# A minibinder on the strands and loops of a Nudix hydrolase domain

The binder covers a stretch of strands and loops on a Nudix hydrolase domain-containing protein from Actinomycetes. This surface mixes exposed nonpolar side chains with arginines and polar loop residues.

The target sequence is: MQFRIAAYGEVRDENGRVLLTRRTRGREAGPWHLPGGVLDHGEPPKRAAGRLVLEHTGYEVAVGAPLEAVAVARRGVHTNAIIYTAKVTGDPGDDFEGDTAEWVEPARAAAESHSPFVSACLHLADDRLAGRVDKAPQETRPVPPSKAKKGRRRRGQRFGAYGVVADGDGRILLARIAEGYPGGGTWHLPGGGVDFGESPRAAVSREIYEETGQEAQVGELLNVTSFRHRRAIGPEGYPLDWHGVRAIYSATVEDPSAAQVVEAAGGSTSESRWWDADALDDLPLSAAVEDALQVVDLKNLAAQA

The starting binder, a helical design of 75 residues, is: SEEEAKRKVDIVKNMVLATFASGKNVPEGLKAAMEEMKKLGFTADMQLDLFQQLGKKLPDPQMFYLLDVFTKLAQ

Predicted complex (target, then binder):
Amino acid sequence: MQFRIAAYGEVRDENGRVLLTRRTRGREAGPWHLPGGVLDHGEPPKRAAGRLVLEHTGYEVAVGAPLEAVAVARRGVHTNAIIYTAKVTGDPGDDFEGDTAEWVEPARAAAESHSPFVSACLHLADDRLAGRVDKAPQETRPVPPSKAKKGRRRRGQRFGAYGVVADGDGRILLARIAEGYPGGGTWHLPGGGVDFGESPRAAVSREIYEETGQEAQVGELLNVTSFRHRRAIGPEGYPLDWHGVRAIYSATVEDPSAAQVVEAAGGSTSESRWWDADALDDLPLSAAVEDALQVVDLKNLAAQA
Amino acid sequence: SEEEAKRKVDIVKNMVLATFASGKNVPEGLKAAMEEMKKLGFTADMQLDLFQQLGKKLPDPQMFYLLDVFTKLAQ
């Protein structure tokens, strides 16, 4: 089982056409693709989206908010793909040479040959209802190899999905990290890794239940963050180059109950609890919680519960 | 064998998860897990597999602490 992380640009013109690429071989045009691909190892996903749009289409873009994260599993490879909105800031030069890039009506792209991944991405982008992707598309083209794969066999990468979870009273649901070490006893967002064949949205819903006992409705993708750690590690000092990416969703619980950790074995959460928003200033919060609270309005989220 | 390597990775994975879940004597528990890796003859591939599986389970603060401890103990 192999995991990859990819980033794509959904670039639209004023008429709602989407920027797509295809390769023509002999007399047949290939399927339509979104511009994007696998991250270089350690590369922030937002930067990768802009770089890969430029490389594949010649368009310079300003990369905006993450629109959605989808999962594609094929032939033992699971790709977590982040789709960013993007706007053109520069046209290709006359000398640009690459795959054909066109501004395509979404209906035409859907009617013509395309991979299942492109179909899932176009459908999601047109609908804007992020809760519709709760399982991986069954067939897609593999994302192109990242330049970050050069030379190092001990490159680890993880994609995690987390939720800012509110109820109708404006409480936030947090999970306490087990104590006994520096950084222990802090409160963090419920969430965790995406299983093979699982969508990021399904992973957030599952992890929220496992860590807190709550059944949440997963809302929009709020933010994507990343980090890189490089060290000689373990008893033999083997080099490890670790790259992590986090997708942070909003979520609501319509019928809240007393929070409790449901997963008994192997869990890292010592406690979960509903907190009033005005109590948060006195809590030891993880950086992920603090960052998420800068991009979400808990009162607005609570009104959606 | 590949099956034996997976079993050895699972042993150490469960030691690390139990250590964090207890919240008691975490530095000592992680040191014991690292000693077990040495006793079981972990290869670089087994070590990567361990960290990738733990990265699925551990929130970032625990994963960072784990990486820090195992880096410091490598000396």
């Amino acid at each position: 089982m192999q995991f990859r992380i990819a980033a794509y640009g959904e670039v639209r013109d004023e008429n709602g056409r989407v920027l797509l690429t295809r390769r023509t071989r002999g007399r047949e045009a290939g399927p339509w693709h979104l511009p994007g691909g696998v991250l270089d190892h350690g590369e922030p996903p937002k930067r990768a989206a802009g770089r890969l749009v430029l490389e594949h289409t010649g368009y310079e873009v300003a990369v905006g908010a993450p629109l959605e994260a989808v999962a594609v599993a094929r032939r033992g490879v699971h790709t977590n793909a982040i789709i960013y909105t993007a706007k053109v800031t520069g046209d290709p030069g006359d000398d640009f040479e690459g795959d054909t890039a066109e501004w395509v009506e979404p209906a035409r792209a859907a009617a013509e040959s395309h991979s299942p991944f492109v179909s899932a991405c176009l459908h999601l982008a047109d609908d804007r209802l992020a809760g519709r992707v709760d399982k991986a598309p069954q067939e897609t083209r593999p994302v192109p190899p990242s330049k970050a794969k050069k030379g190092r066999r001990r490159r680890g990468q993880r994609f995690g999905a987390y939720g800012v979870v509110a109820d109708g009273d404006g409480r936030i649901l947090l999970a306490r990290i087990a104590e006994g070490y520096p950084g222990g006893g802090t409160w963090h967002l419920p969430g965790g890794g995406v299983d093979f064949g699982e969508s990021p949205r399904a992973a957030v819903s599952r992890e929220i239940y496992e860590e807190t006992g709550q059944e949440a409705q997963v809302g929009e993708l709020l933010n994507v963050t990343s980090f890189r750690h490089r060290r000689a590690i373990g008893p033999e000092g083997y080099p490890l180059d670790w790259h992590g990416v986090r997708a942070i969703y909003s979520a609501t619980v319509e019928d809240p109950s007393a929070a409790q950790v449901v997963e008994a074995a192997g869990g890292s959460t010592s406690e979960s609890r509903w907190w009033d928003a005005d109590a948060l200033d006195d809590l030891p919060l993880s950086a992920a919680v603090e960052d998420a609270l800068q991009v979400v309005d808990l009162k607005n989220l609570a009104a959606q519960a | 064998s590949e099956e034996e390597a997976k079993r050895k990775v699972d042993i150490v994975k469960n030691m690390v998860l139990a250590t964090f879940a207890s919240g008691k004597n975490v530095p000592e528990g992680l040191k014991a897990a690292m000693e077990e890796m040495k006793k079981l003859g972990f290869t670089a591939d087994m070590q990567l597999d361990l960290f990738q599986q733990l990265g699925k389970k551990l929130p970032d603060p625990q994963m960072f602490y784990l990486l820090d401890v195992f880096t410091k103990l490598a000396q």

Every gain, loss or tie described here is a computed estimate, as is every structure; nothing is measured. Each step edits the reference, meaning the best design so far. Residues cited with numbers up to 75 are the binder's, and higher numbers are the target's.

## Helix 4 and its neighbours

How would Leu17Ala with Phe70Arg change the binder's engagement with the target?

It greatly weakens predicted engagement, so the starting design remains the reference. Leu17 in helix 1 rests on target Gly266, while Phe70 in helix 4 lies against Ile233 and shares a backbone hydrogen bond with Gly234. The variant cannot be placed reliably. Shrinking one nonpolar contact and putting a charge at the other could each contribute.

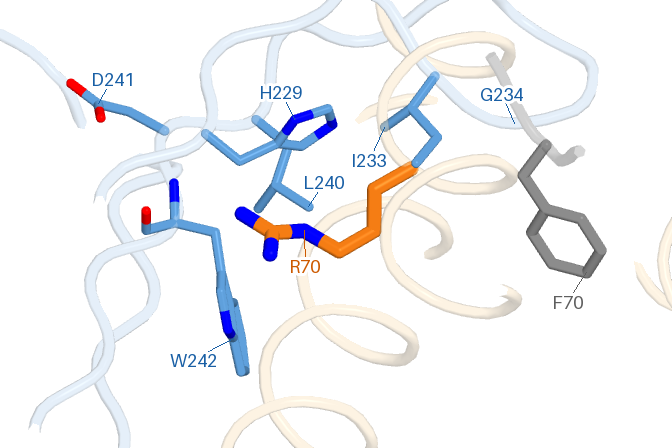
Phe70Arg is overlaid on the earlier pose near Ile233 and Gly234, with the old side chain gray, the new one orange and target residues blue. Dashes in these pictures mark polar contacts in a single prediction; the text counts only contacts that most of the models share.

What do Phe51Tyr, Gln62Gly and Ala74Leu bring for predicted binding?

Decline, and a steep one that leaves no dependable pose, so all are dropped. Phe51 in helix 3 sits on the target's nonpolar Ile233, Leu240 and Trp242, where a hydroxyl may fit poorly. In helix 4, glycine removes the side chain that hydrogen-bonds to Tyr181 and the Ser268 backbone, and leucine at 74 might crowd Ile233.

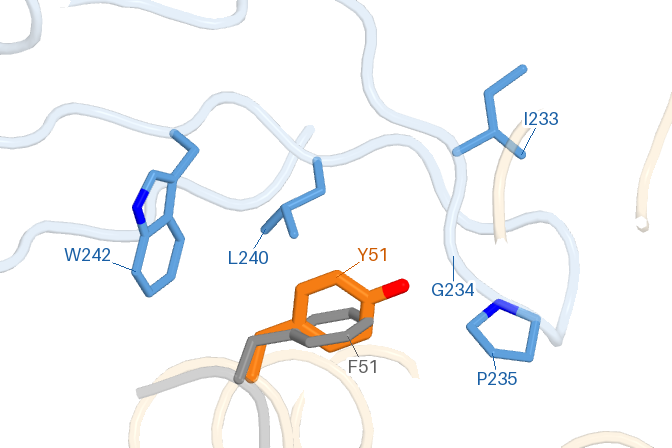
Phe51Tyr is shown beside target Ile233, Leu240 and Trp242.

What is the impact of Ala44Asp and Phe51Val on the bound state?

The modelled bound state is strongly destabilised, and the reference stands. In helix 3, Ala44 meets target Arg154 and Tyr238. Aspartate could in principle pair with the arginine, but no reliable structure emerges to show it. Valine may be too short to replace the Phe51 ring, and it favors helices less.

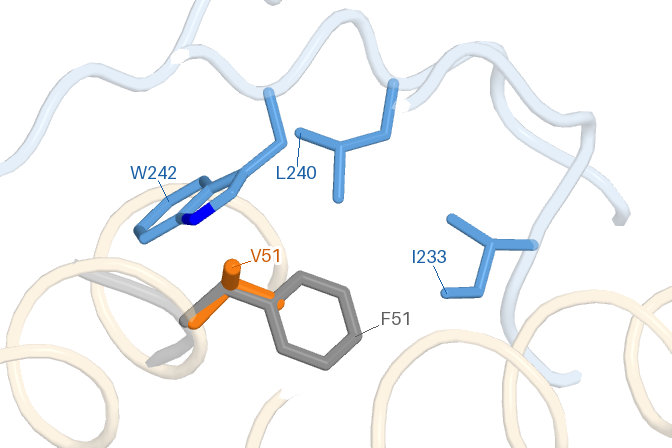
Phe51Val is overlaid on the earlier pose by target Ile233, Leu240 and Trp242.

Would Pro61Asp tighten or loosen the grip on the target?

It is predicted to tighten it, and this variant becomes the reference. Near the start of helix 4, proline touches only target Ile177. Aspartate keeps that contact, reaches His188, forms a salt bridge with Arg246 and hydrogen-bonds to Ser286. These polar partners probably explain the gain, though contacts also move elsewhere: Phe20 and Val26 leave Tyr181 for Ser268 and Ala178, respectively.

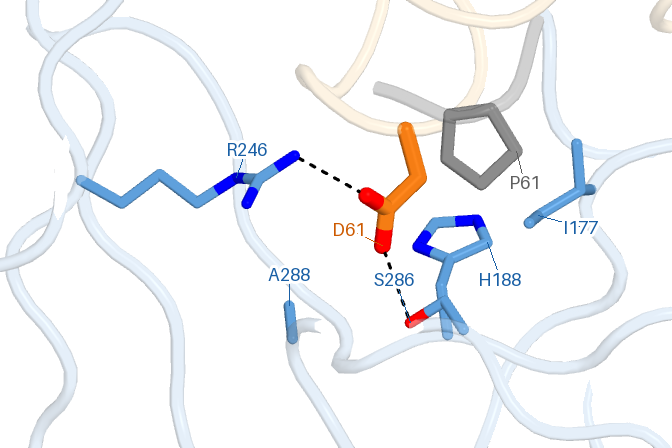
Pro61Asp is shown among target Ile177, His188, Arg246 and Ser286.

## Helix 3 and the flanking contacts

Are Met34Leu and Ala44Pro good or bad news for binding?

Bad news: predicted binding suffers greatly, and the pair is set aside. In the reference, Met34 of helix 2 leans on target Gly234 and Pro235, and Ala44 on Arg154 and Tyr238. Leucine adds a branch and proline restricts the backbone, but without a trustworthy pose this step cannot separate their effects.

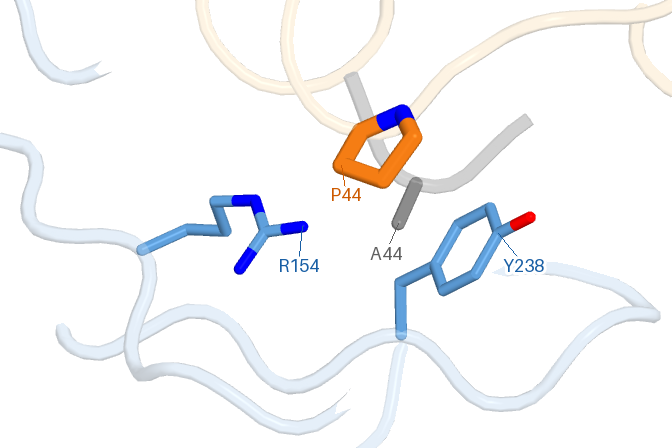
Ala44Pro is shown next to target Arg154 and Tyr238.

If Gln47Phe, Gln52Met and Lys57His were the only differences from the reference, would binding stay the same?

No, it is predicted to fall sharply, so the reference stays. All lie in helix 3. Gln47 and Gln52 hydrogen-bond to the target backbone at Ile233 and Gln157, respectively, while Lys57 only grazes Gly266 and Ser268. Nonpolar side chains cannot replace those bonds, which may matter, but the variant's placement is too uncertain to tell.

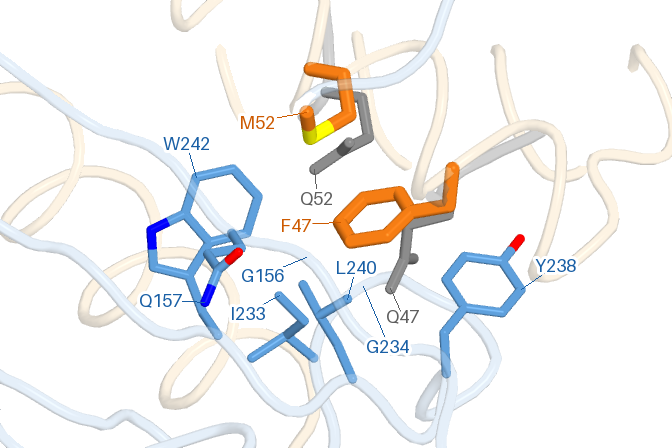
Gln47Phe and Gln52Met are shown with target Gln157, Ile233, Tyr238 and Trp242.

How would Met37Leu with Leu67Ile change engagement?

Computed engagement becomes much weaker, with no settled pose, and neither edit is kept. Met37 in helix 2 touches target Pro235, and Leu67 in helix 4 fits against His229 and Trp242. Both replacements remain nonpolar, suggesting that shape matters at one or both sites.

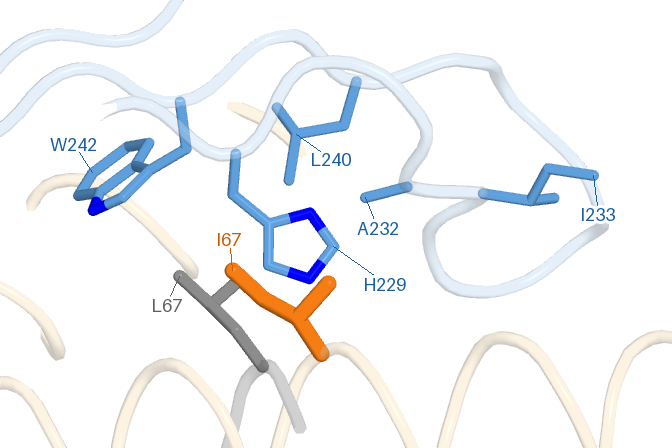
Leu67Ile is shown near target His229 and Trp242.

What verdict describes the predicted consequence of Ala21Phe and Leu58Glu?

Decline, by a wide margin, so the reference holds. Ala21 in helix 1 sits against target Ser268, where a ring may lack room. Leu58, in the loop before helix 4, bonds to Arg158 through its backbone, which needs no acidic side chain. The variant has no credible placement from which to read new contacts.

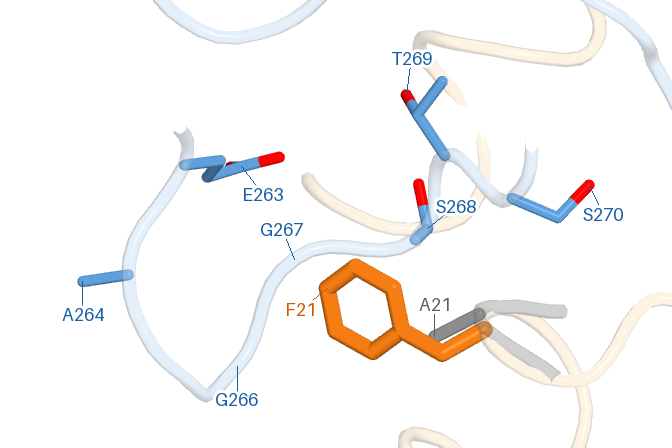
Ala21Phe is overlaid on the earlier pose beside target Gly266, Gly267 and Ser268.

Would Leu48Phe and Gln52Arg tighten or loosen the grip?

They loosen the predicted grip greatly and are discarded. In helix 3, Leu48 rests on target Arg154, and Gln52 meets Trp242 and the Gln157 backbone. Extra bulk, or positive charge near an arginine-rich strand, could be responsible, though the variant's own contacts are unresolved.

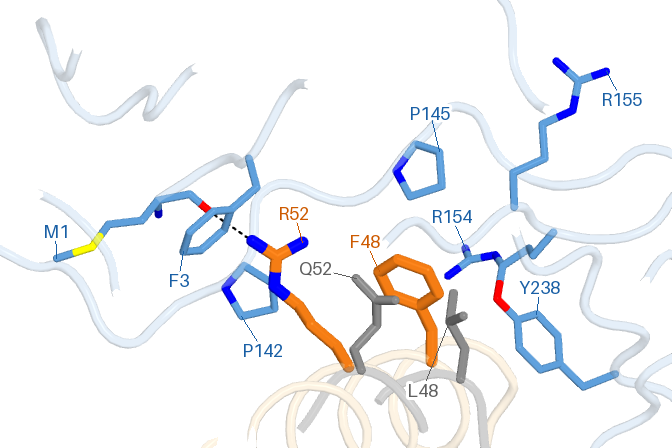
Leu48Phe and Gln52Arg are shown with target Arg154, Arg155 and Tyr238.

How do Ala44Pro, Gln52Met and Phe64Gln affect the bound state?

The modelled bound state is stabilised, and all three enter the reference. Pro44 keeps alanine's contacts with target Arg154 and Tyr238, and Gln64 in helix 4 stays on Phe227. Met52 gives up the Gln157 bond but lies against Gly156 and Trp242, while Gln47 loses its bond to Ile233. These contacts do not clearly explain the gain. Ala44Pro and Gln52Met each appear in an earlier losing combination, so accompanying edits evidently matter.

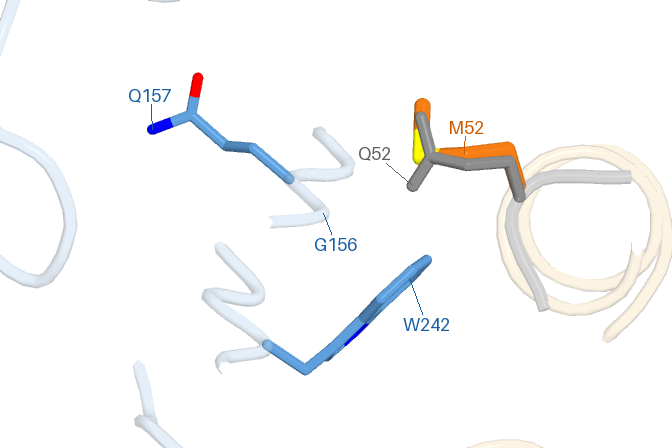
Gln52Met is shown beside target Gly156, Gln157 and Trp242.

## Around the target's Pro235 loop and Trp242

Are Met34Leu, Gly55Ser and Pro59Ser good or bad news for binding?

Bad news: predicted binding drops, and the reference is unchanged. Leu34 still touches target Gly234 and Pro235. Ser55 in helix 3 keeps a backbone bond to Arg158 and adds packing there and on Trp242, while loop residue 59 moves from His188 to Tyr162. Nearby, Asp61 loses its contact with Ile177 and Gln62 its bond to that residue's backbone, which may contribute.

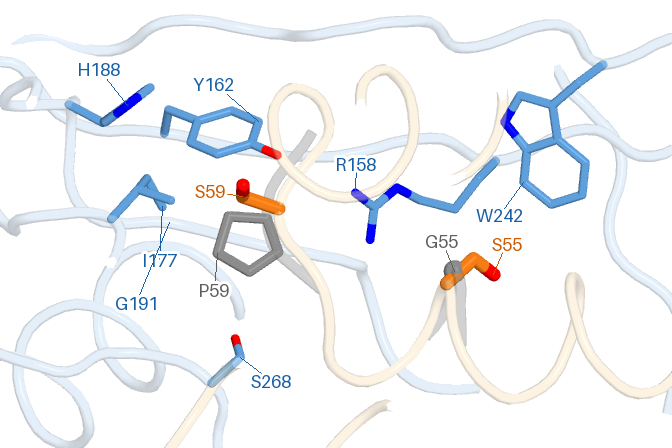
Pro59Ser and Gly55Ser are shown with target Arg158, Tyr162, His188 and Trp242.

If Met34Leu were the only difference from the reference, would binding remain the same?

No, it is predicted to decrease, so methionine stays. Leucine touches target Pro235 but no longer Gly234. In helix 4, Phe70 loses its backbone bond to Gly234 and Thr71 its bond to His229. The longer, more flexible methionine may help seat the binder around this loop.

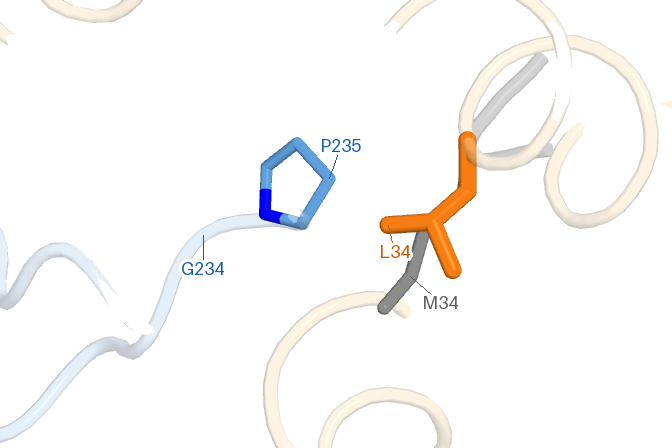
Met34Leu is shown against target Gly234 and Pro235.

How would Phe51Met with Lys57His change engagement?

It strengthens predicted engagement, and both edits join the reference. Met51 covers target Ile233, Leu240 and Trp242 just as phenylalanine does, and His57, like lysine, only brushes Gly266 and Ser268. A flexible chain may fit the nonpolar patch better, but the contacts are unchanged and neither edit is tested alone.

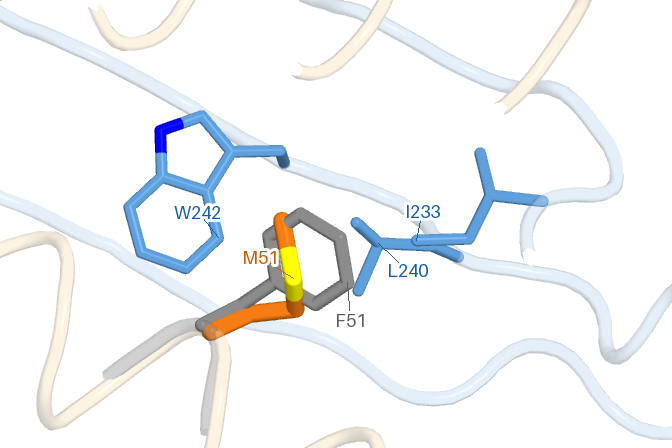
Phe51Met is shown with target Ile233, Leu240 and Trp242.

What do Thr19Ile and Gln47Phe do to the bound state?

They strongly destabilise it in the prediction and are not kept. Position 19 in helix 1 has no lasting target contact either way. Phe47 gains Gly234, Pro235 and Leu240 but leaves Tyr238, whose backbone now bonds to Gln47 in the reference. Phe42 also loses its bond to Tyr238, and Met51 and Phe70 come off Ile233. The ring may displace better contacts, though an effect of Ile19 on the fold cannot be excluded.

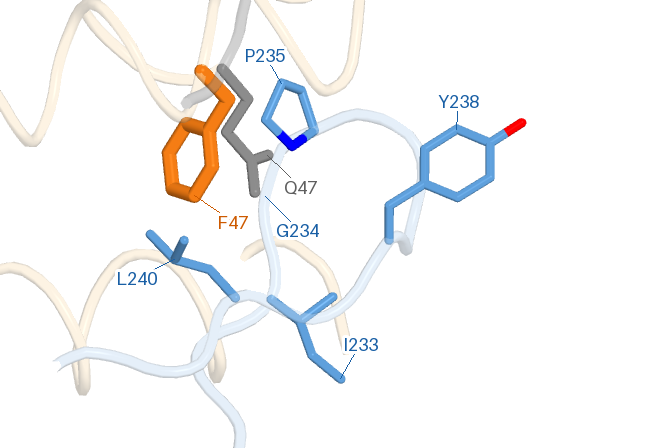
Gln47Phe is shown among target Ile233, Pro235, Tyr238 and Leu240.

Would Gly55Ser, Leu58Phe and Pro59Ser tighten or loosen the grip?

Likely neither: predicted binding is about the same, and the reference is retained. Positions 55 and 58, previously in faint contact, form backbone bonds to target Arg158, with Ser55 against Trp242 and Phe58 against Tyr181 and Pro182. Ser59 trades His188 for Tyr162. The binder shifts, taking Phe20 and Ala21 off Ser268, so gains and losses may cancel.

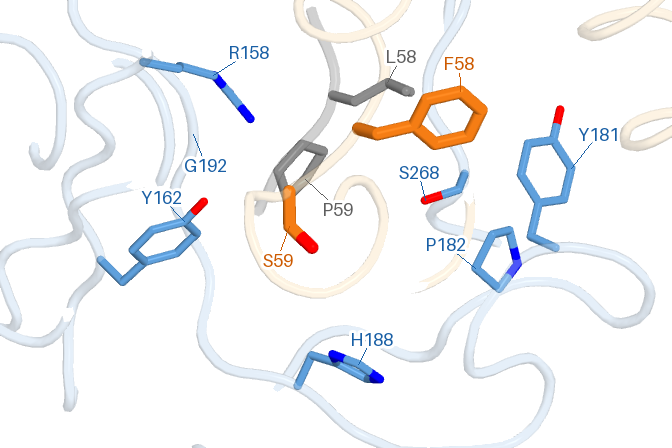
Pro59Ser and Leu58Phe are shown with target Arg158, Tyr162, Tyr181 and Pro182.

## The whole interface

The best design carries Ala44Pro, Phe51Met, Gln52Met, Lys57His, Pro61Asp and Phe64Gln. It is predicted to bind far better than the start, with a confidently modelled interface.

Its sequence is: SEEEAKRKVDIVKNMVLATFASGKNVPEGLKAAMEEMKKLGFTPDMQLDLMMQLGKHLPDDQMQYLLDVFTKLAQ

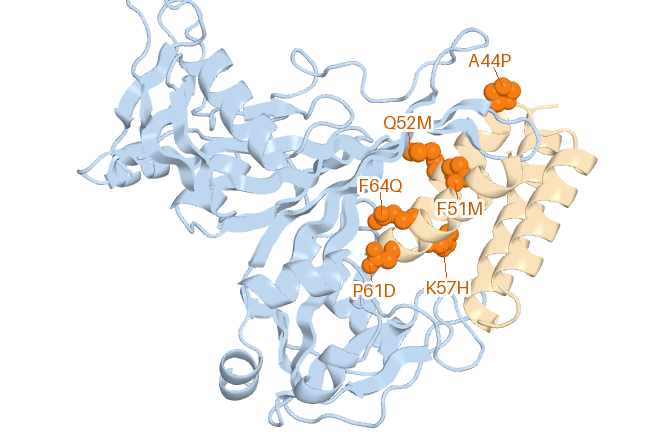
The final complex shows the target in pale blue and the binder in pale orange, with side chains that differ from the start as orange spheres.

What does this target want from a binder?

The predictions favor nonpolar cover over target Ile233, Leu240 and Trp242, supplied by flexible Met51 and Met52 together with Met63, Leu67, Phe70 and Ala74. At the neighbouring Pro235 loop, they prefer methionine to leucine at binder position 34. Pro44 is accommodated against Arg154 and Tyr238, and a polar Gln47 bonds to the target backbone.

They also favor polar side chains at the start of helix 4. Asp61, the only gain traced to a single edit, bonds to Ser286 and touches Ile177 and His188, although its salt bridge to Arg246 is absent from the final model. Beside it, Gln62 bonds to Ile177 and Ser268.

Beyond leucine at 34, the predictions argue against combinations containing phenylalanine at 21, 47 or 48, valine or tyrosine at 51, arginine at 52 or 70, glycine at 62, or isoleucine at 67. Each of these is tried only alongside other edits, so its own share of the loss remains uncertain.